Q: The target is an HTH luxR-type domain-containing protein, with this sequence: MSSPGATALVVIDNELLSHGVRSMLKSIPAMGSVWACGKASEAMALLPAQRPDIVLCLGSGPDTAGLVRGTVRQGARALILLEGPDLDVLDEETVLAAHGFLMQAEVTVDKLREAVDQVNAGDLPLPPALARNLMSRSRRRPEHRPSRRISITPREEEVLHFLAEGLSNKQIARRLGISEHGIKRHVTNLLAKLNAPNRTLAVALALQEGLIRATQPA

The starting minibinder is: MRERRDRNFRRAVRILEELGFDPDDLRRAERRLRRIFEREGFDPPENENGAEFIIFGILVILSS

Folding the sequences together gives this model.
């Protein structure tokens, strides 16, 4: 390893989930030390000494708001695990302070690795279901999108379908028999065509605009 | 520093406007987001990804 890995503090009061998340994080090559505690008060006491890069906590925790604010004020980044695609369980200021969100039910080693990479890059990990809910609850002028033609190629459409299924660039490349570089280029072109700032919002927009359909079993 | 942050706000608003959100709603949401960031001491990333962070913030405000 040519550089020290990112450090994390896991703040989860459920011991099984805490152990599982910590174990998954420790298996990621980009990770350095991973600490864990059960309570927000314990986490707040540990922050000055351990100075983690990332704090991962539950959206439903009793003191999540204080923990997220304390995390950000110390210069660390807060990643929140959600039970559902509804942010109403958190106050607005807490949501706006967070650096990313994951669905608890969808957590895997691959999903955590991707989220850590995004946070380290200054991106915002955001589940597509959450992005869709935000878009659908926000008022848009109804006539705006139909007057604008978005032309995607058949290959771009295939890539978009796999992105919507949550596949990585490596997985998509394998499915389509092309290089990861080629997939990255298609994703870049899709972002530009959809005027989307990232792949999560691109998927959310594509589903909303009818460019792709909801996933069907093959 | 402040110029890059302002650039990211303008970029975020432009993207959302092109996606069909009402300009007056966007302006009000932007002002509220800026007040929250200033009050709480939150700084969005100053790089290109900062616009993504601001887009999320505006959508959260608009959805409430």
């Amino acid at each position: 390893m040519s550089s020290p890995g990112a450090t994390a503090l896991v703040v989860i009061d459920n011991e099984l989930l805490s152990h599982g998340v910590r174990s998954m994080l420790k298996s990621i090559p980009a990770m350095g030390s991973v600490w864990a505690c059960g309570k927000a008060s314990e986490a707040m006491a540990l922050l000055p000494a351990q100075r983690p890069d990332i704090v991962l906590c539950l959206g439903s925790g009793p003191d999540t708001a204080g923990l997220v604010r304390g995390t950000v004020r110390q210069g660390a980044r807060a990643l929140i695990l959600l039970e559902g695609p509804d942010l109403d369980v958190l106050d607005e200021e807490t949501v706006l302070a967070a650096h990313g969100f994951l669905m608890q039910a969808e957590v895997t080693v691959d999903k955590l690795r991707e989220a850590v990479d995004q946070v380290n890059a200054g991106d915002l990990p955001l589940p597509p279901a959450l992005a869709r809910n935000l878009m659908s609850r926000s008022r848009r002028r109804p006539e705006h999108r139909p007057s604008r033609r978005i032309s995607i190629t058949p290959r771009e459409e295939e890539v978009l379908h796999f992105l919507a299924e949550g596949l990585s660039n490596k997985q998509i490349a394998r499915r389509l028999g092309i290089s990861e570089h080629g997939i990255k280029r298609h994703v870049t072109n899709l972002l530009a065509k959809l005027n989307a700032p990232n792949r999560t919002l691109a998927v959310a927009l594509a589903l909303q605009e009818g460019l792709i359909r909801a996933t069907q079993p093959a | 520093m402040r110029e890059r942050r302002d650039r990211n706000f303008r970029r975020a608003v432009r993207i959302l406007e092109e996606l069909g959100f009402d300009p007056d709603d966007l302006r009000r949401a932007e002002r509220r987001l800026r007040r929250i960031f200033e009050r709480e001491g939150f700084d969005p990333p100053e790089n290109e990804n900062g616009a993504e962070f601001i887009i999320f913030g505006i959508l959260v405000i608009l959805s409430s």

A: All structures and binding outcomes here are computed predictions, not laboratory measurements.

Q: The first candidate has phenylalanine in place of the binder's Glu40, which forms salt bridges with the target's Arg69 and Arg73. Does that make a weaker binder?

A: Not weaker, just about equivalent in the prediction, so the baseline stays. The ring lies against target Arg69 and Glu93, and that packing may offset the lost charge pairs.

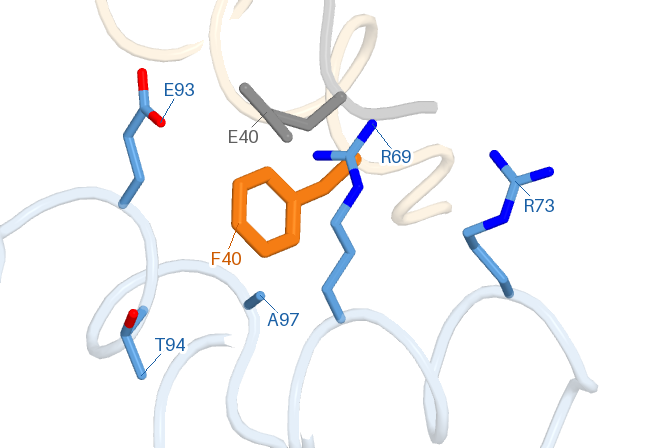
Phenylalanine in place of Glu40 near target Arg69, Arg73 and Glu93, with the old side chain gray, the new one orange and target residues blue. Throughout, dashed lines are the polar contacts of just the one model drawn; some don't hold up in repeat predictions, and the text doesn't count them.

Q: Judge alanine in place of Leu59, which packs from the binder's third helix against target Leu134 and Met135. Does binding drop?

A: Yes, predicted binding drops sharply, and leucine stays. Alanine reaches Leu134 but not Met135, probably leaving this hydrophobic patch underfilled.

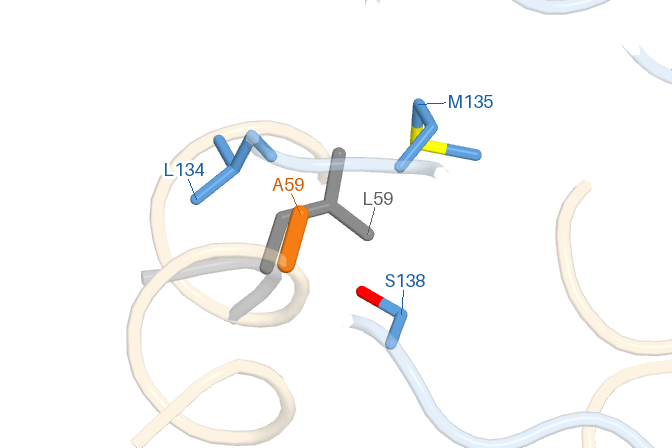
Alanine in place of Leu59, with target Leu134 and Met135.

Q: Ile15, in the binder's first helix, only grazes target Asn195. Which way does serine in its place shift affinity?

A: Neither way; predicted affinity is about unchanged, as is the baseline. Serine brushes target Pro197, and binder Glu18 loses its hydrogen bond to Asn195. Both seem to be peripheral contacts.

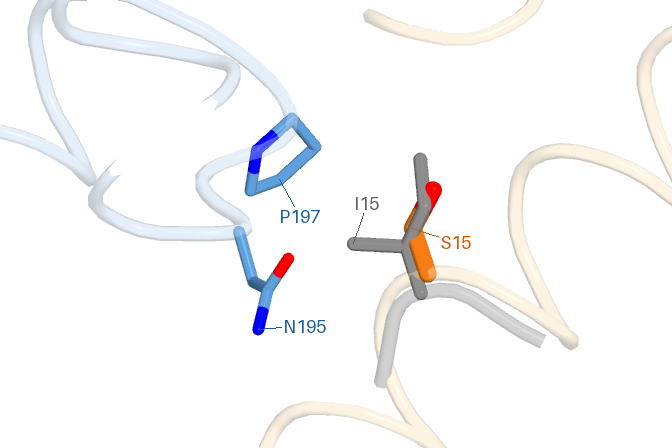
Serine in place of Ile15, with target Asn195 and Pro197.

Q: The binder's Phe56, in the third helix, nestles among target Leu87, Val95, Phe101, Leu124, Leu126 and Leu134. How does methionine in its place alter recognition?

A: Predicted recognition worsens greatly, so the mutation is discarded. Methionine keeps Val95, Phe101 and Leu124 but loses the rest. A flexible chain, though hydrophobic, probably cannot fill this pocket as the flat ring does.

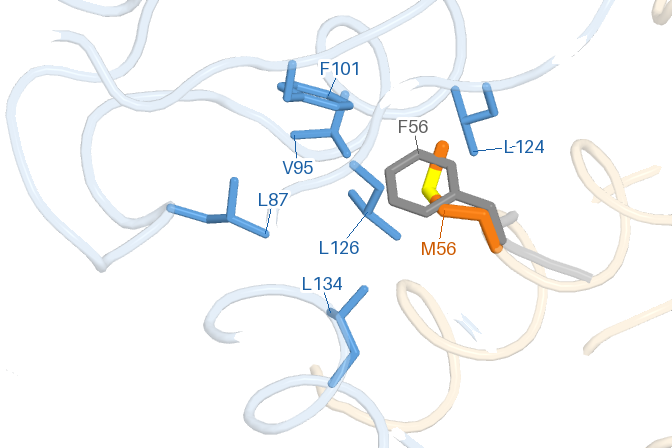
Methionine in place of Phe56, with target Leu87, Val95, Phe101, Leu124, Leu126 and Leu134.

Q: Arg32, in the binder's second helix, forms a salt bridge with target Glu92. Would leucine in its place weaken binding?

A: No, it is predicted to be roughly equivalent, and the baseline stands. Leucine finds no lasting partner, so the salt bridge seems dispensable, perhaps because water competes for such charges.

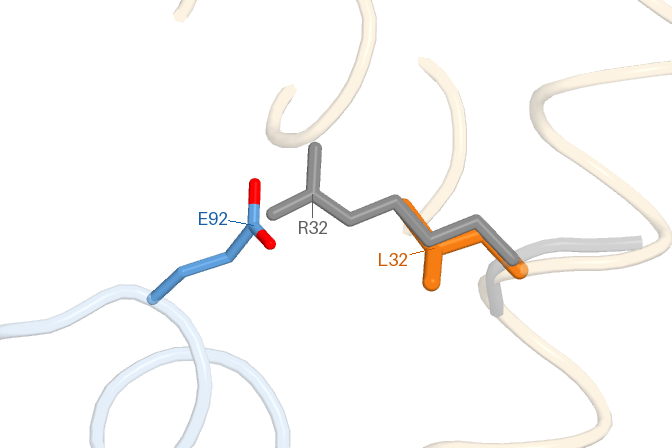
Leucine in place of Arg32, with target Glu92.

Q: Judge glutamine in place of Pro44, a binder loop residue with no stable target contact. Does binding drop?

A: No, predicted binding climbs substantially, and this candidate becomes the baseline. Gln44 hydrogen-bonds to the backbone of target Ala97 and rests against His99, while binder Asn49 stops packing on target Asp123. The likely gain is an amide that reaches a backbone partner, though removing proline may also relax the loop.

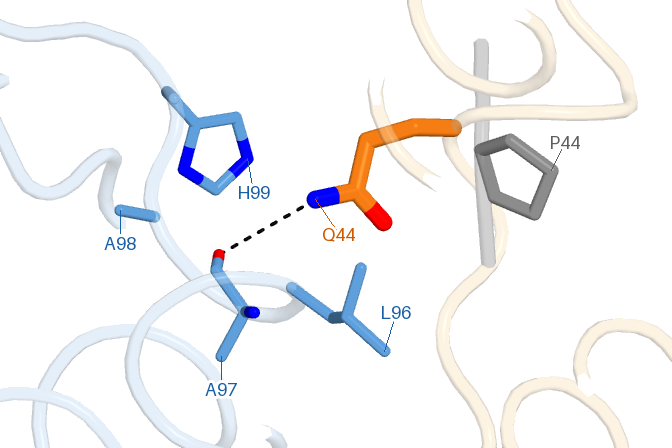
Glutamine in place of Pro44, with target Leu96, Ala97 and His99.

Q: Leu19, in the binder's first helix, packs on target Leu205 and makes a backbone hydrogen bond to Arg139. Where does alanine in its place take affinity?

A: Predicted affinity stays about level, so the Gln44 baseline remains. The backbone bond moves to target Arg140 and the Leu205 contact disappears, suggesting that leucine's packing adds little.

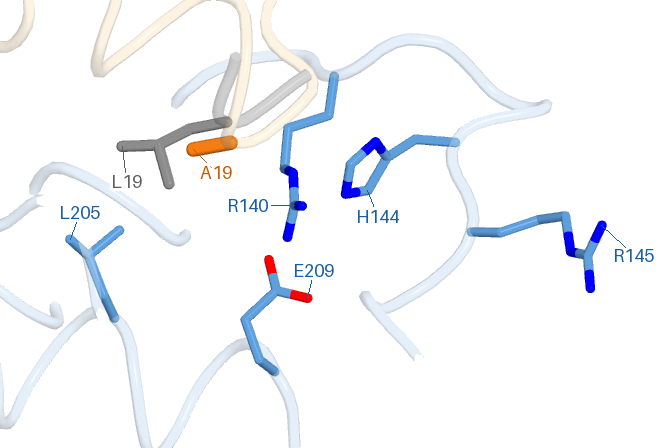
Alanine in place of Leu19, with target Arg140 and Leu205.

Q: How does tyrosine in place of that same Leu19, beside target Leu205, alter recognition?

A: Predicted recognition improves, and Tyr19 joins Gln44 in the baseline. Its ring packs on target Leu205 and Leu211, and it hydrogen-bonds to the backbone of Leu194. Tyrosine plausibly helps by reaching partners that neither leucine nor alanine can. Elsewhere, binder Glu18 pairs with target Arg148, Gln44 bonds to the Leu96 backbone, and binder Ala51 meets target Pro197.

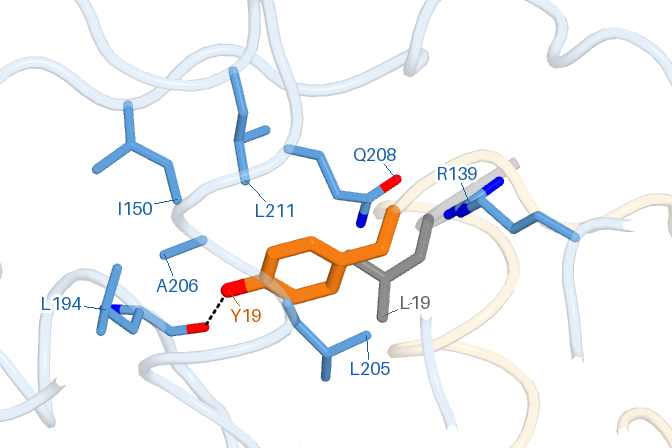
Tyrosine in place of Leu19, with target Leu194, Leu205 and Leu211.

Q: Ile55, in the binder's third helix, sits against target Pro197 and Leu201. Does valine in its place make a weaker binder?

A: The two are predicted to be comparable, and isoleucine stays. Valine touches the same residues, so a slightly shorter branched side chain apparently suffices.

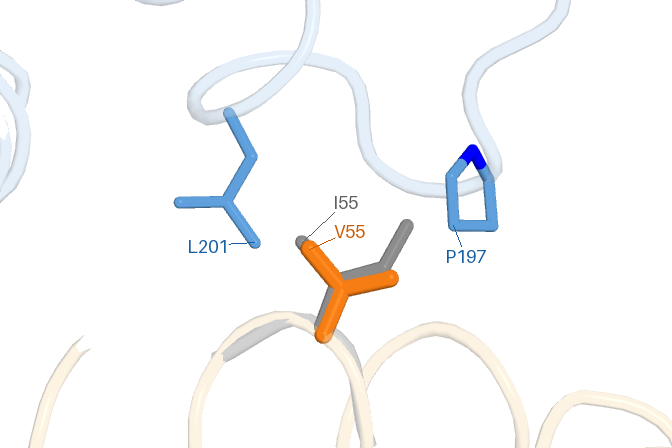
Valine in place of Ile55, with target Pro197 and Leu201.

Q: Judge tyrosine in place of Phe37, which skims target Leu96 from the binder's second helix. Does binding drop?

A: No, predicted binding holds steady, leaving the baseline as it is. Tyrosine also just skims Leu96, and its hydroxyl gains no target partner, which may be why it matters so little.

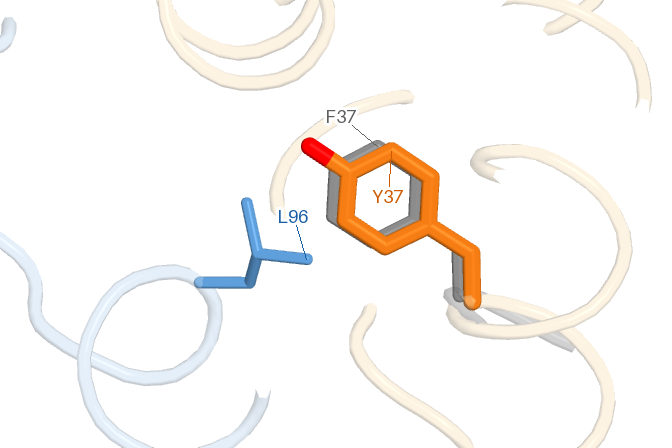
Tyrosine in place of Phe37, with target Leu96.

Q: Glu52, in the binder's third helix, hydrogen-bonds to target Asn198 and the Leu124 backbone. It packs on Pro197, Asn198 and the like-charged Asp123. Which way does leucine in its place shift affinity?

A: Neither way appreciably, by prediction, so glutamate stays. Leucine packs on Asp123, Leu124, Pro197 and Asn198. Relief from charge repulsion may balance the lost hydrogen bonds.

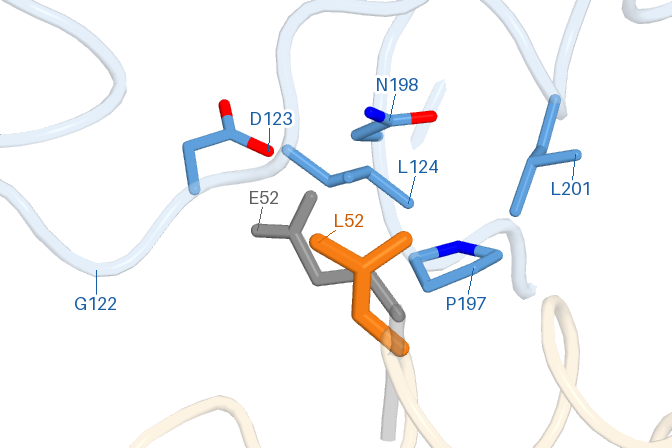
Leucine in place of Glu52, with target Asp123, Leu124, Pro197 and Asn198.

Q: The binder's neighbouring Phe53 lies against target His99, Asp123 and Leu124. How does valine in its place alter recognition?

A: Predicted recognition becomes much worse, and phenylalanine is kept. Valine makes only glancing contact with target Gly122 and Leu124, and binder Gln44 loses its bonds to the Leu96 and Ala97 backbone. The ring may both cover this surface and support the loop carrying Gln44.

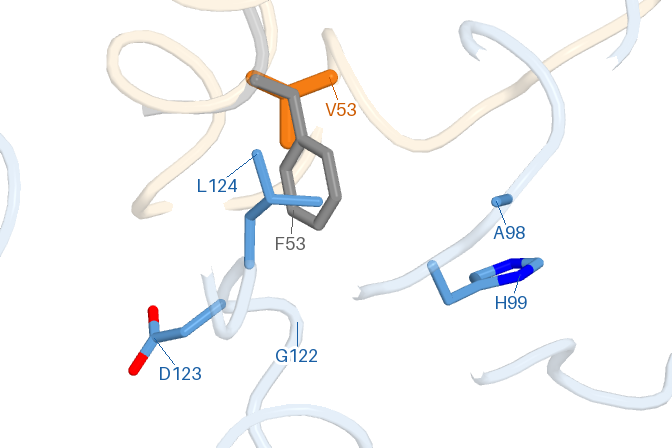
Valine in place of Phe53, with target His99, Gly122, Asp123 and Leu124.

Q: Would tyrosine in place of the binder's Phe56, in the target's hydrophobic pocket around Val95 and Phe101, weaken binding?

A: Yes, it is predicted to be a far weaker binder, and the baseline stands. Tyrosine hydrogen-bonds to the Val95 backbone and keeps Phe101, Leu124, Leu126 and Leu134, but no longer packs on Leu87 or Val95. That bond probably fails to repay the cost of fitting a hydroxyl into a nonpolar space.

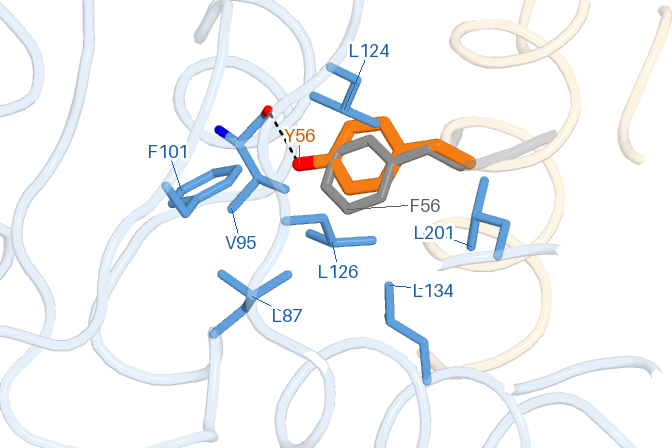
Tyrosine in place of Phe56, with target Leu87, Val95, Phe101 and Leu134.

Q: Judge valine in place of Phe56, in that same pocket. Does binding drop?

A: Yes, predicted binding drops clearly, so Phe56 stays. Valine reaches only target Leu124 and Leu126, presumably leaving much of the pocket empty. The contacts do not explain why it suffers less than methionine or tyrosine.

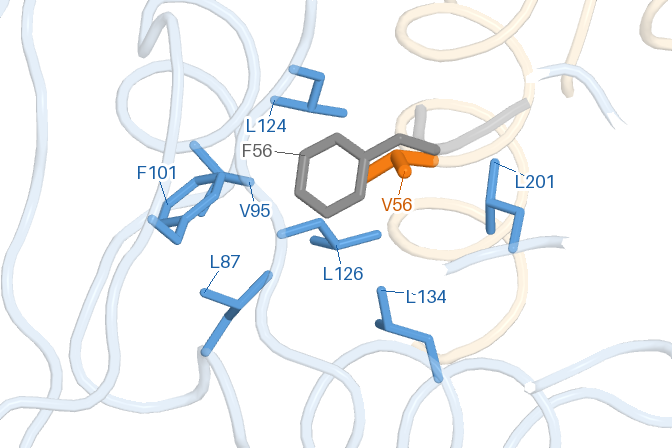
Valine in place of Phe56, with target Phe101, Leu124 and Leu126.

Q: Leu33, in the binder's second helix, packs on target Leu96. Which way does alanine in its place shift affinity?

A: Predicted affinity is essentially unchanged, and the baseline stays. Alanine hardly reaches Leu96, but binder Phe37 now packs there and may compensate. Binder Glu18 loses its salt bridge to target Arg148 at no evident cost.

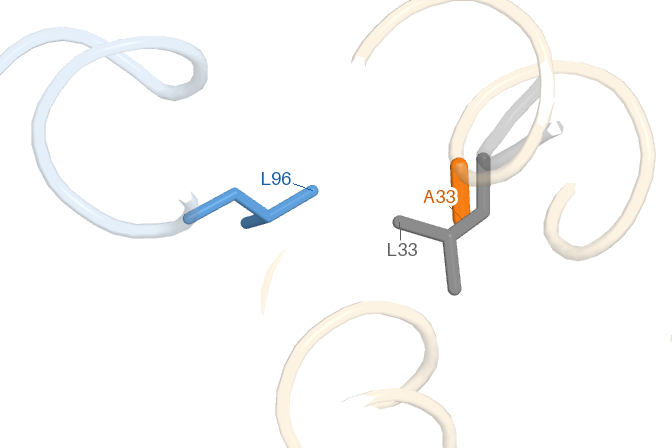
Alanine in place of Leu33, with target Leu96.

Q: Which design is best overall?

A: The one with glutamine in place of Pro44 and tyrosine in place of Leu19. It is predicted to bind far better than the starting design, with a confidently modelled interface. Its sequence is: MRERRDRNFRRAVRILEEYGFDPDDLRRAERRLRRIFEREGFDQPENENGAEFIIFGILVILSS

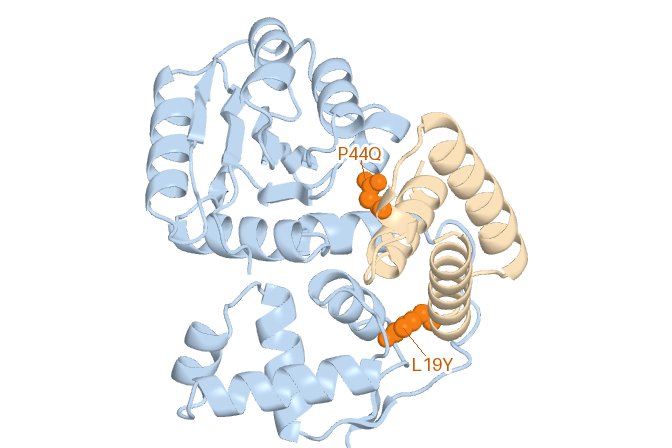
The final complex, with the target pale blue, the binder pale orange and the mutated side chains, Tyr19 and Gln44, as orange spheres.

Q: What does this target want from a binder?

A: The predictions favor a hydrophobic core on the binder's third helix: phenylalanine at 56 for the pocket around target Val95 and Phe101, another at 53 against His99 and Leu124, and leucine at 59 beside Met135. Around that core, they favor side chains that both pack and hydrogen-bond to the target's backbone: glutamine at 44 for Leu96 and Ala97, and tyrosine at 19 for Leu194.

Binder positions 15, 32, 33, 37, 40, 52 and 55 each tolerate the mutation tried, and the salt bridges tested seem to matter little. The predictions argue against shrinking the side chains at 53, 56 or 59, and against giving position 56 a flexible chain or a hydroxyl.